User: A phenylalanine on one of the target's helices lies among several side chains of my nanobody. The target appears to be protein roadkill from Anisakis simplex, named by orthology to a fruit fly protein, and may be just one domain of it.

Target: MLEYMYCGSTVNIENIVESVLALSEKYAIKPLKEFCSNCLASKINTNNLGKTAVIAEFYSLTPLIERCARYLSDNHSSVVGSKGWQELKKHNPGLVIRLLELSK

Starting nanobody: QVQLQESGGGLVQAGGSLRVSCAASGRNFNQYATAWFRQAPGKEREFLAAMNIVWRKTYGDSVRGRFTISRDYAKNSVDLQLDGLRPEDTAVYYCAAARTIFDTREPDGYGYWGQGTQVTVSS

Structure prediction before any mutation:
């Protein structure tokens, strides 16, 4: 209904968007999938970068992966020093490599 | 597709500790939510712990604070550390997996299962 209004909120909007994204993939609703991807992209921060990249990889959301890589490039020191980055390195080093290669 | 094999079960005295391990084979295991369940004779499968693909951990109420789920990506395994064991923890312990971003405590939410490992806690 008012999914756009939820993009500006915190943890709750991320959970709702993730659920809607799963439904959009299950029922092949491309405009809704793109909307959810854009919503997640607008909320990227140092704390959620790893989670966002994992979700983007799971659903093959190439534009969202690229937004994660751009955030990494723009905020390199903050990101690589973060707990979230350390968790990503531990749990999905292949995605770390992919993000670094894209970030230039 | 993923195949799961549990190990590490055995006999332990009450109050003791044990680590059960679930070795996974198959590609892209990091895209699978994983869980541990147990089943005692005559009982339904009981949810113990899960870790989703963004590393969020959840625990069943009966084991919160005593059991710890972890993953070892070098060994491609998901482990459950069992501390403060009691005779009522005696059961077959099962590893399960599903390709999903979501948490679930329901056995029906998991499509891949190991054969189980027996844990027996003596008094």
């Amino acid at each position: 209904m008012l999914e756009y209004m939820y993009c500006g909120s915190t943890v709750n909007i991320e959970n709702i968007v993730e659920s809607v994204l799963a439904l959009s993939e299950k029922y092949a609703i491309k405009p809704l999938k793109e909307f959810c991807s854009n919503c997640l992209a607008s909320k990227i921060n140092t704390n959620n970068l790893g989670k966002t990249a994992v979700i983007a990889e799971f659903y093959s959301l190439t534009p969202l992966i690229e937004r994660c890589a751009r955030y990494l490039s723009d905020n390199h020191s903050s990101v690589v020093g973060s707990k979230g980055w350390q968790e990503l390195k531990k749990h999905n080093p292949g995605l770390v490599i992919r993000l670094l290669e894209l970030s230039k | 597709q993923v195949q799961l094999q549990e190990s590490g079960g055995g006999l332990v005295q009450a109050g003791g500790s044990l680590r059960v391990s679930c070795a996974a084979s198959g590609r892209n295991f990091n895209q699978y939510a994983t869980a541990w369940f147990r089943q005692a004779p005559g009982k339904e499968r009981e949810f113990l712990a899960a870790m989703n693909i963004v590393w969020r951990k959840t625990y069943g109420d009966s084991v919160r604070g005593r059991f710890t789920i972890s993953r070892d990506y070098a060994k491609n395994s998901v482990d459950l550390q069992l501390d403060g064991l009691r005779p009522e923890d005696t059961a077959v312990y099962y590893c399960a997996a599903a390709r999903t971003i979501f948490d679930t405590r329901e056995p029906d939410g998991y499509g891949y299962w190991g054969q189980g490992t027996q844990v027996t806690v003596s008094s």

What surrounds that phenylalanine?

Model: Numbering each chain sequentially, without an antibody scheme, it is the target's F58, and the binder's Q31, I53, R99 and I101 meet it. Nearby, binder W55 rests against target V54, E87, L88 and H91. Every structure and binding effect here is a computed estimate that experiments would have to confirm. Each candidate is compared with the template, the best design so far.

User: Binder N30 hydrogen-bonds to target N92, R99 leans on F58, T100 grazes it, and I101 touches F58 and Y59. Describe the change in predicted affinity from N30D+R99K+T100Q+I101L.

Model: Predicted affinity falls sharply. No reliable binding arrangement emerges, so there are no new contacts to interpret, and no single substitution can be blamed.

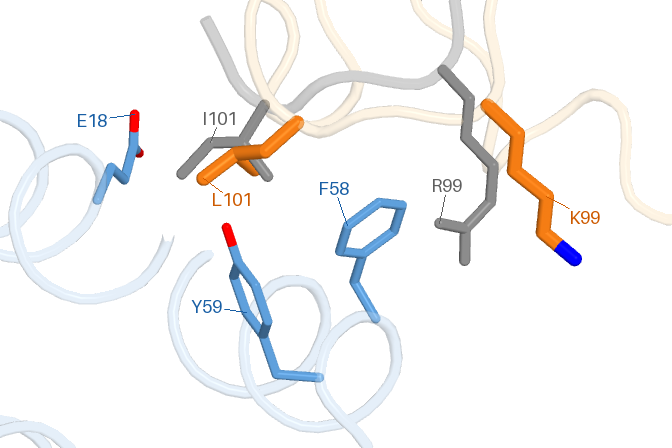
Binder I101L and R99K near target E18, F58 and Y59, with old side chains in gray, new ones in orange and target residues in blue. Throughout, dashed lines are the polar contacts of just the one model drawn; the description keeps to bonds found in a majority of the models.

User: Q31, in CDR1, lies against the target's F58. Is Q31R something I'd regret ordering?

Model: Probably; predicted binding gets worse. The arginine forms a salt bridge with target E57 but leaves F58. An exposed ion pair may not repay the cost of stripping away water and giving up the ring contact.

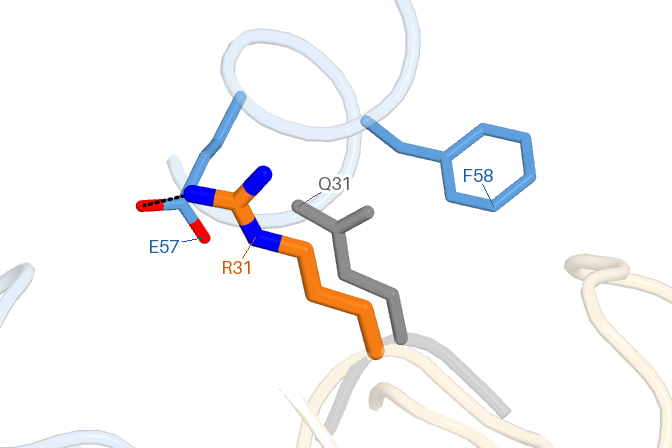
Binder Q31R with target E57 and F58.

User: Binder N28 has no steady partner, and binder V54 touches target K51 and the target's own V54. T100 skims F58, while I101 meets F58 and Y59. N28P+V54L+T100S+I101L: keep or toss?

Model: Either; predicted binding is about the same, so the template stays. L54 extends to target E14 and I55, L101 adds target V17, and W55 picks up K51. P28 and S100 remain peripheral. The added contacts bring no net gain, though opposing effects could be cancelling.

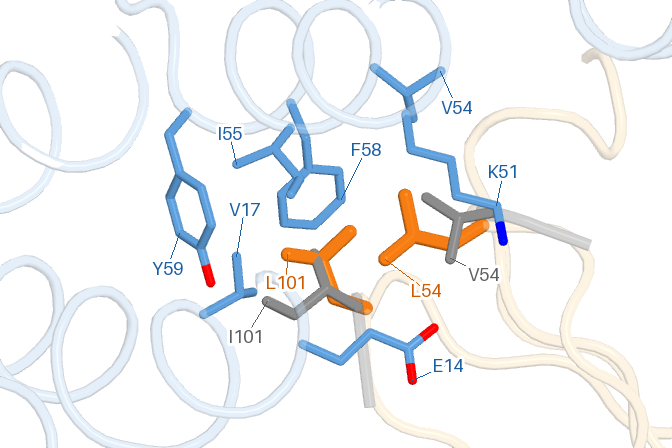
Binder V54L and I101L with target E14, V17, K51, V54, I55, F58 and Y59.

User: T100, in CDR3, only brushes target F58. What does T100E do to predicted affinity?

Model: It falls. The glutamate likewise just brushes F58, so the contacts don't explain the loss. A negative charge may be unwelcome near the target's E18 and E57.

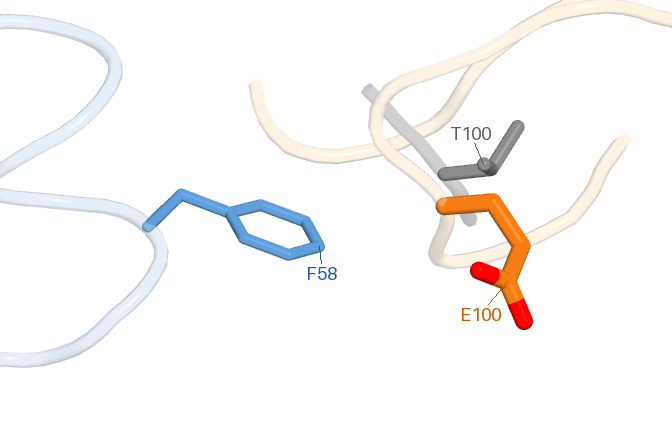
Binder T100E beside target F58.

User: N30, in CDR1, has that hydrogen bond to target N92. Would I regret ordering N30K?

Model: Not really; predicted binding is essentially unchanged, and the template keeps asparagine. Lysine still lies against N92 without the hydrogen bond, suggesting that the bond is worth little.

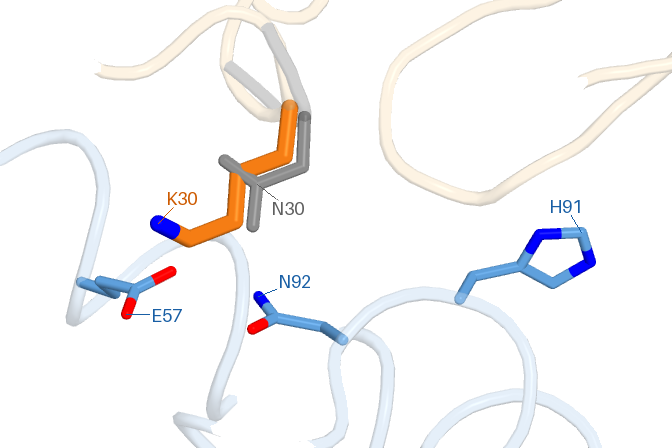
Binder N30K with target E57, H91 and N92.

User: In CDR2, V54 meets target K51 and V54, while R56 has no lasting contact. In CDR3, R99 rests on target F58 and F102 on A22. Keep or toss V54L+R56E+R99N+F102R?

Model: Keep; predicted binding improves, and this becomes the template. E56 forms a salt bridge with target K51, while R102 lies along target E18 and hydrogen-bonds to S19. L54 retains the valine's partners, and N99 only grazes F58. W55 also gains target K51, and I101 gains I55. Better charge matching is a plausible reason, with an acid now facing a lysine and a base facing a glutamate, but this candidate alone cannot divide the credit.

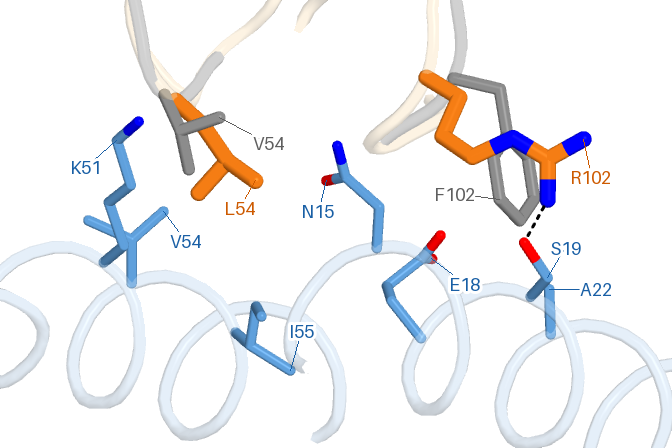
Binder V54L and F102R with target N15, E18, S19, A22, K51, V54 and I55.

User: I101 now sits among target E18, I55, F58 and Y59. How does predicted affinity respond to I101Y?

Model: It drops. Tyrosine keeps E18, I55 and F58 but loses Y59. Its large, rigid ring probably fits this recess less well than a compact aliphatic side chain.

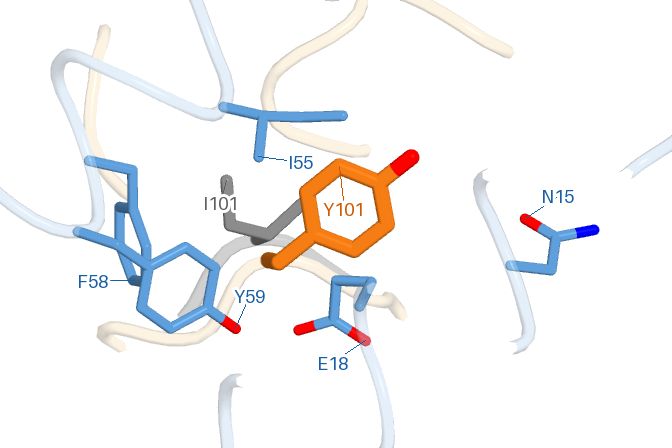
Binder I101Y with target N15, E18, I55, F58 and Y59.

User: N99 makes only glancing contact with target F58. Is N99H an order I'd regret?

Model: Not really; modelled binding stays level, so N99 remains. Histidine settles more fully against F58, and R102 picks up target N15. Extra contact with this side of the ring seems to add little.

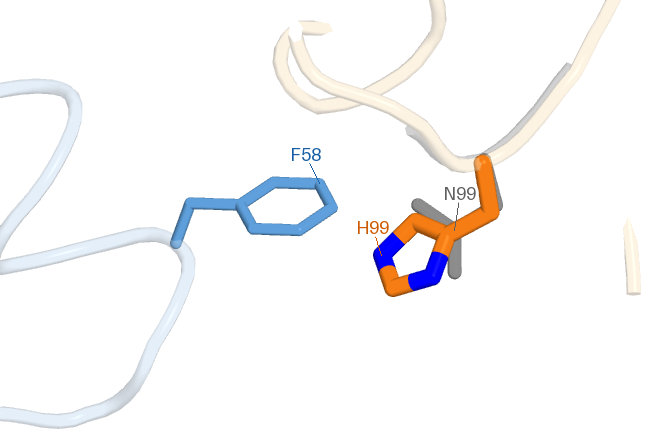
Binder N99H beside target F58.

User: Back to I101, between target E18, I55, F58 and Y59. I101V: keep or toss?

Model: Keep; predicted binding strengthens, making this the new template. Valine gives up I55 but holds E18, F58 and Y59. Being one carbon smaller with the same branching near the backbone, it may let CDR3 settle with less crowding.

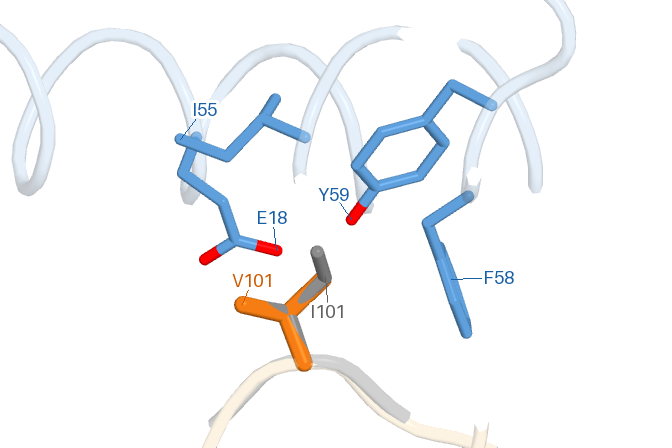
Binder I101V with target E18, I55, F58 and Y59.

User: W55, in CDR2, spans target K51, V54, E87, L88 and H91. Describe the predicted effect of W55Y on affinity.

Model: Affinity is predicted to fall. Tyrosine keeps the other partners but no longer reaches K51. Tryptophan's broader double ring probably fills the space between these helices better, covering the nonpolar stem of the lysine too.

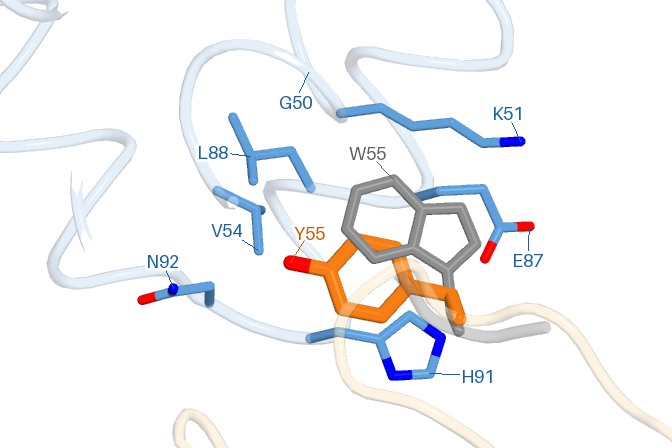
Binder W55Y with target K51, V54, E87, L88 and H91.

User: V101 touches target E18, F58 and Y59. Would I regret V101L?

Model: Probably; predicted binding weakens. Leucine gains target I55 and loses Y59, as tyrosine also loses Y59. An earlier leucine here keeps Y59 in a neutral candidate, but with different neighbors. In the present loop, a small side chain branching close to the backbone appears to fit best.

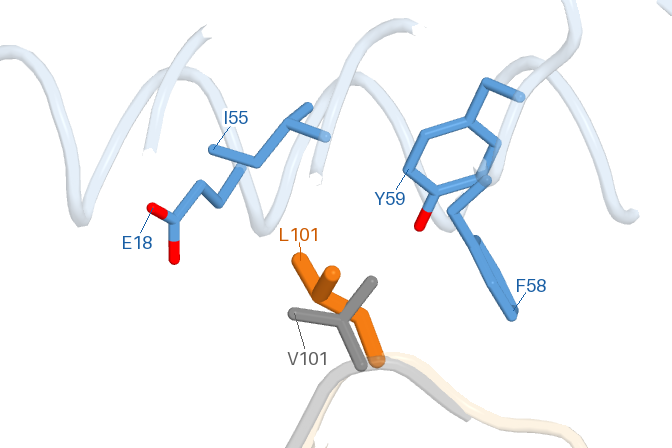
Binder V101L with target E18, I55, F58 and Y59.

User: Binder I53 touches target V54 and F58, and L54 touches K51, V54 and I55. W55 stretches from K51 to H91. R102 now hydrogen-bonds to target N15 and forms a salt bridge with E18. I53V+L54F+W55L+R102P: keep or toss?

Model: Toss; predicted binding is far worse, and the complex has no dependable pose. Reshaping the hydrophobic run in CDR2 while removing the arginine's polar contacts could easily undo the interface, although the individual costs are unknown.

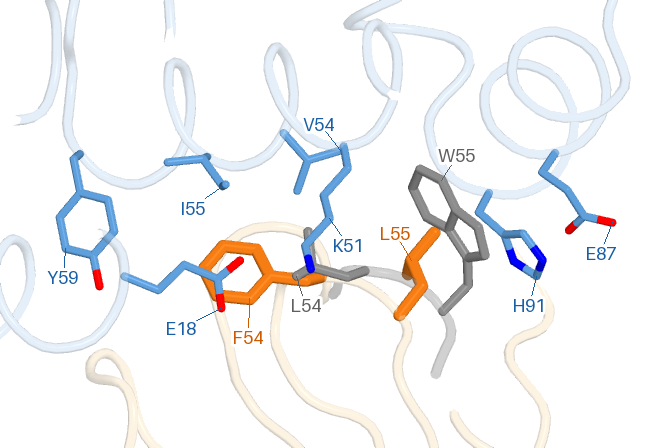
Binder W55L and L54F near target K51, V54, I55, E87 and H91.

User: In this template, N30 only skims target H91 and N92. What happens to predicted affinity with N30K now?

Model: It holds steady, and the template is unchanged. Lysine skims the same residues. This agrees with the earlier result and suggests a rim position that contributes little.

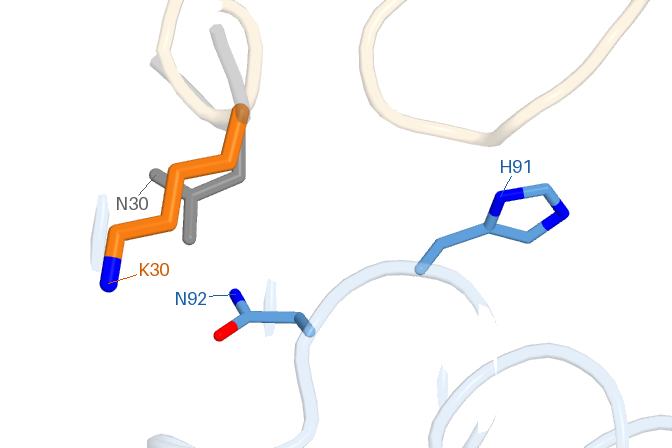
Binder N30K with target H91 and N92.

User: F29, in CDR1, makes no steady contact with the target. Is F29L something I'd regret?

Model: Not really; computed binding hardly moves, so F29 stays. Leucine doesn't engage the target either, and whatever support this position gives the loop, either hydrophobic residue seems able to provide.

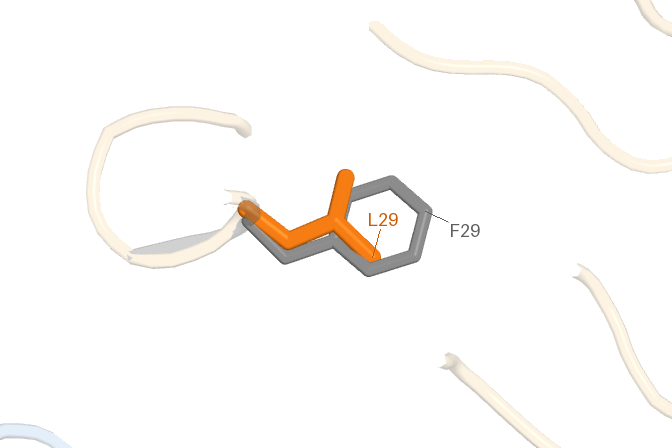
Binder F29L, with no target residue close enough to be drawn.

User: E56 forms a salt bridge with target K51. Keep or toss E56R?

Model: Toss; predicted binding worsens. The bridge disappears, and arginine merely brushes target E14. V101 also shifts, losing target E18 and gaining V17 and I55. Because this reverses just one of the earlier grouped substitutions, it shows that glutamate itself helps in the predictions, probably by complementing K51 where arginine would repel it.

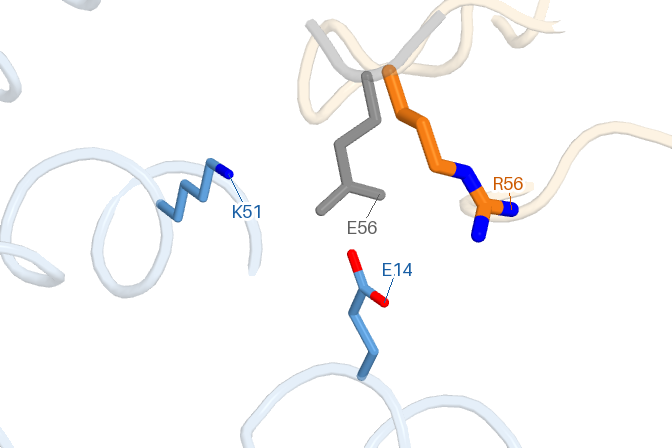
Binder E56R with target E14 and K51.

User: N30 grazes target H91 and N92, and E56 pairs with K51. N99 now rests on F58, and V101 meets E18, F58 and Y59. Describe the change in predicted affinity from N30Y+E56P+N99F+V101I.

Model: It drops steeply, with no trustworthy pose to inspect. Losing the glutamate and restoring isoleucine both run against earlier results, and proline may distort CDR2. Still, the damage can't be assigned to any one substitution.

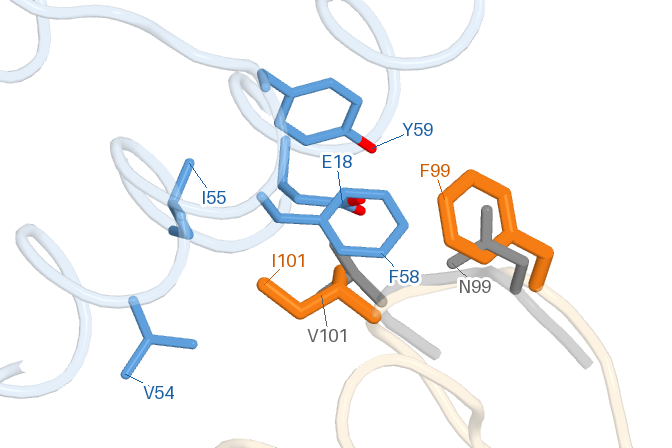
Binder V101I and N99F near target E18, V54, I55, F58 and Y59.

User: N30 brushes target H91 and N92, and Q31 now just brushes E57 and F58. I53 lies on target V54 and F58, and N99 on F58. Would I regret ordering N30F+Q31W+I53M+N99V?

Model: Very likely; predicted binding is much worse. W31 spreads over target V54, E57 and N92, and M53 keeps the isoleucine's partners. F30 only grazes H91, and V99 only grazes F58. Bulky rings at this partly polar rim may disturb the fit, but the contacts don't single out a cause.

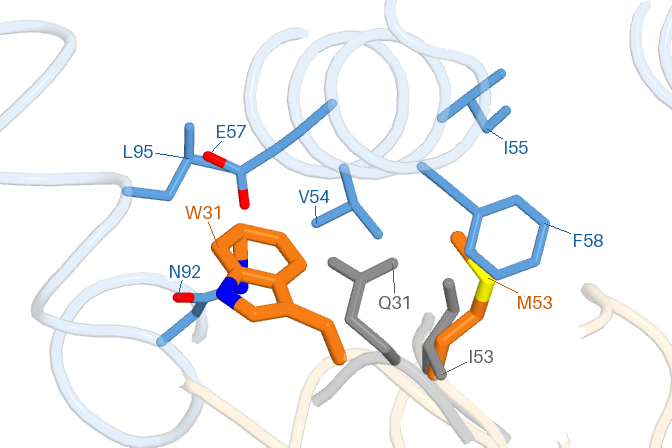
Binder Q31W and I53M with target V54, I55, E57, F58 and N92.

User: Which design comes out best overall?

Model: The one carrying V54L+R56E+R99N+I101V+F102R. Its modelled interface is confident, and it is predicted to bind far better than the starting nanobody.

Final nanobody: QVQLQESGGGLVQAGGSLRVSCAASGRNFNQYATAWFRQAPGKEREFLAAMNILWEKTYGDSVRGRFTISRDYAKNSVDLQLDGLRPEDTAVYYCAAANTVRDTREPDGYGYWGQGTQVTVSS

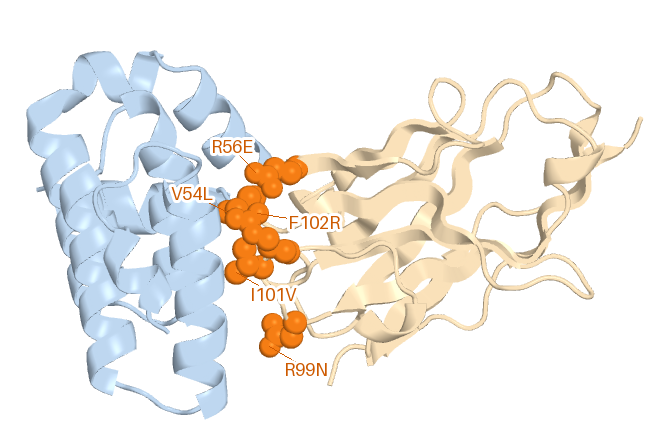
The whole final complex, with the target in pale blue, the binder in pale orange and side chains that differ from the start as orange spheres.

User: So what does this target want from a binder?

Model: The predictions favor a well-fitted hydrophobic center flanked by matching charges. Binder I53 and L54 cover the target's patch around V54, I55 and F58. Position 55 does better with tryptophan than tyrosine, reaching from target K51 to H91, which framework Y73 also touches. Position 101 favors small, branched valine against target F58 and Y59.

Beside that center, position 56 favors glutamate opposite target K51. Arginine at 102 pairs with target E18 and N15, though its benefit, like that of L54, is never isolated. Position 99 accepts asparagine or histidine beside F58, and positions 29 and 30 tolerate leucine and lysine respectively.

The predictions argue against arginine at 31 or 56, glutamate at 100, larger side chains at 101, and remodelling several core contacts at once. Shape and charge fit appear to matter more here than simply touching more of the target.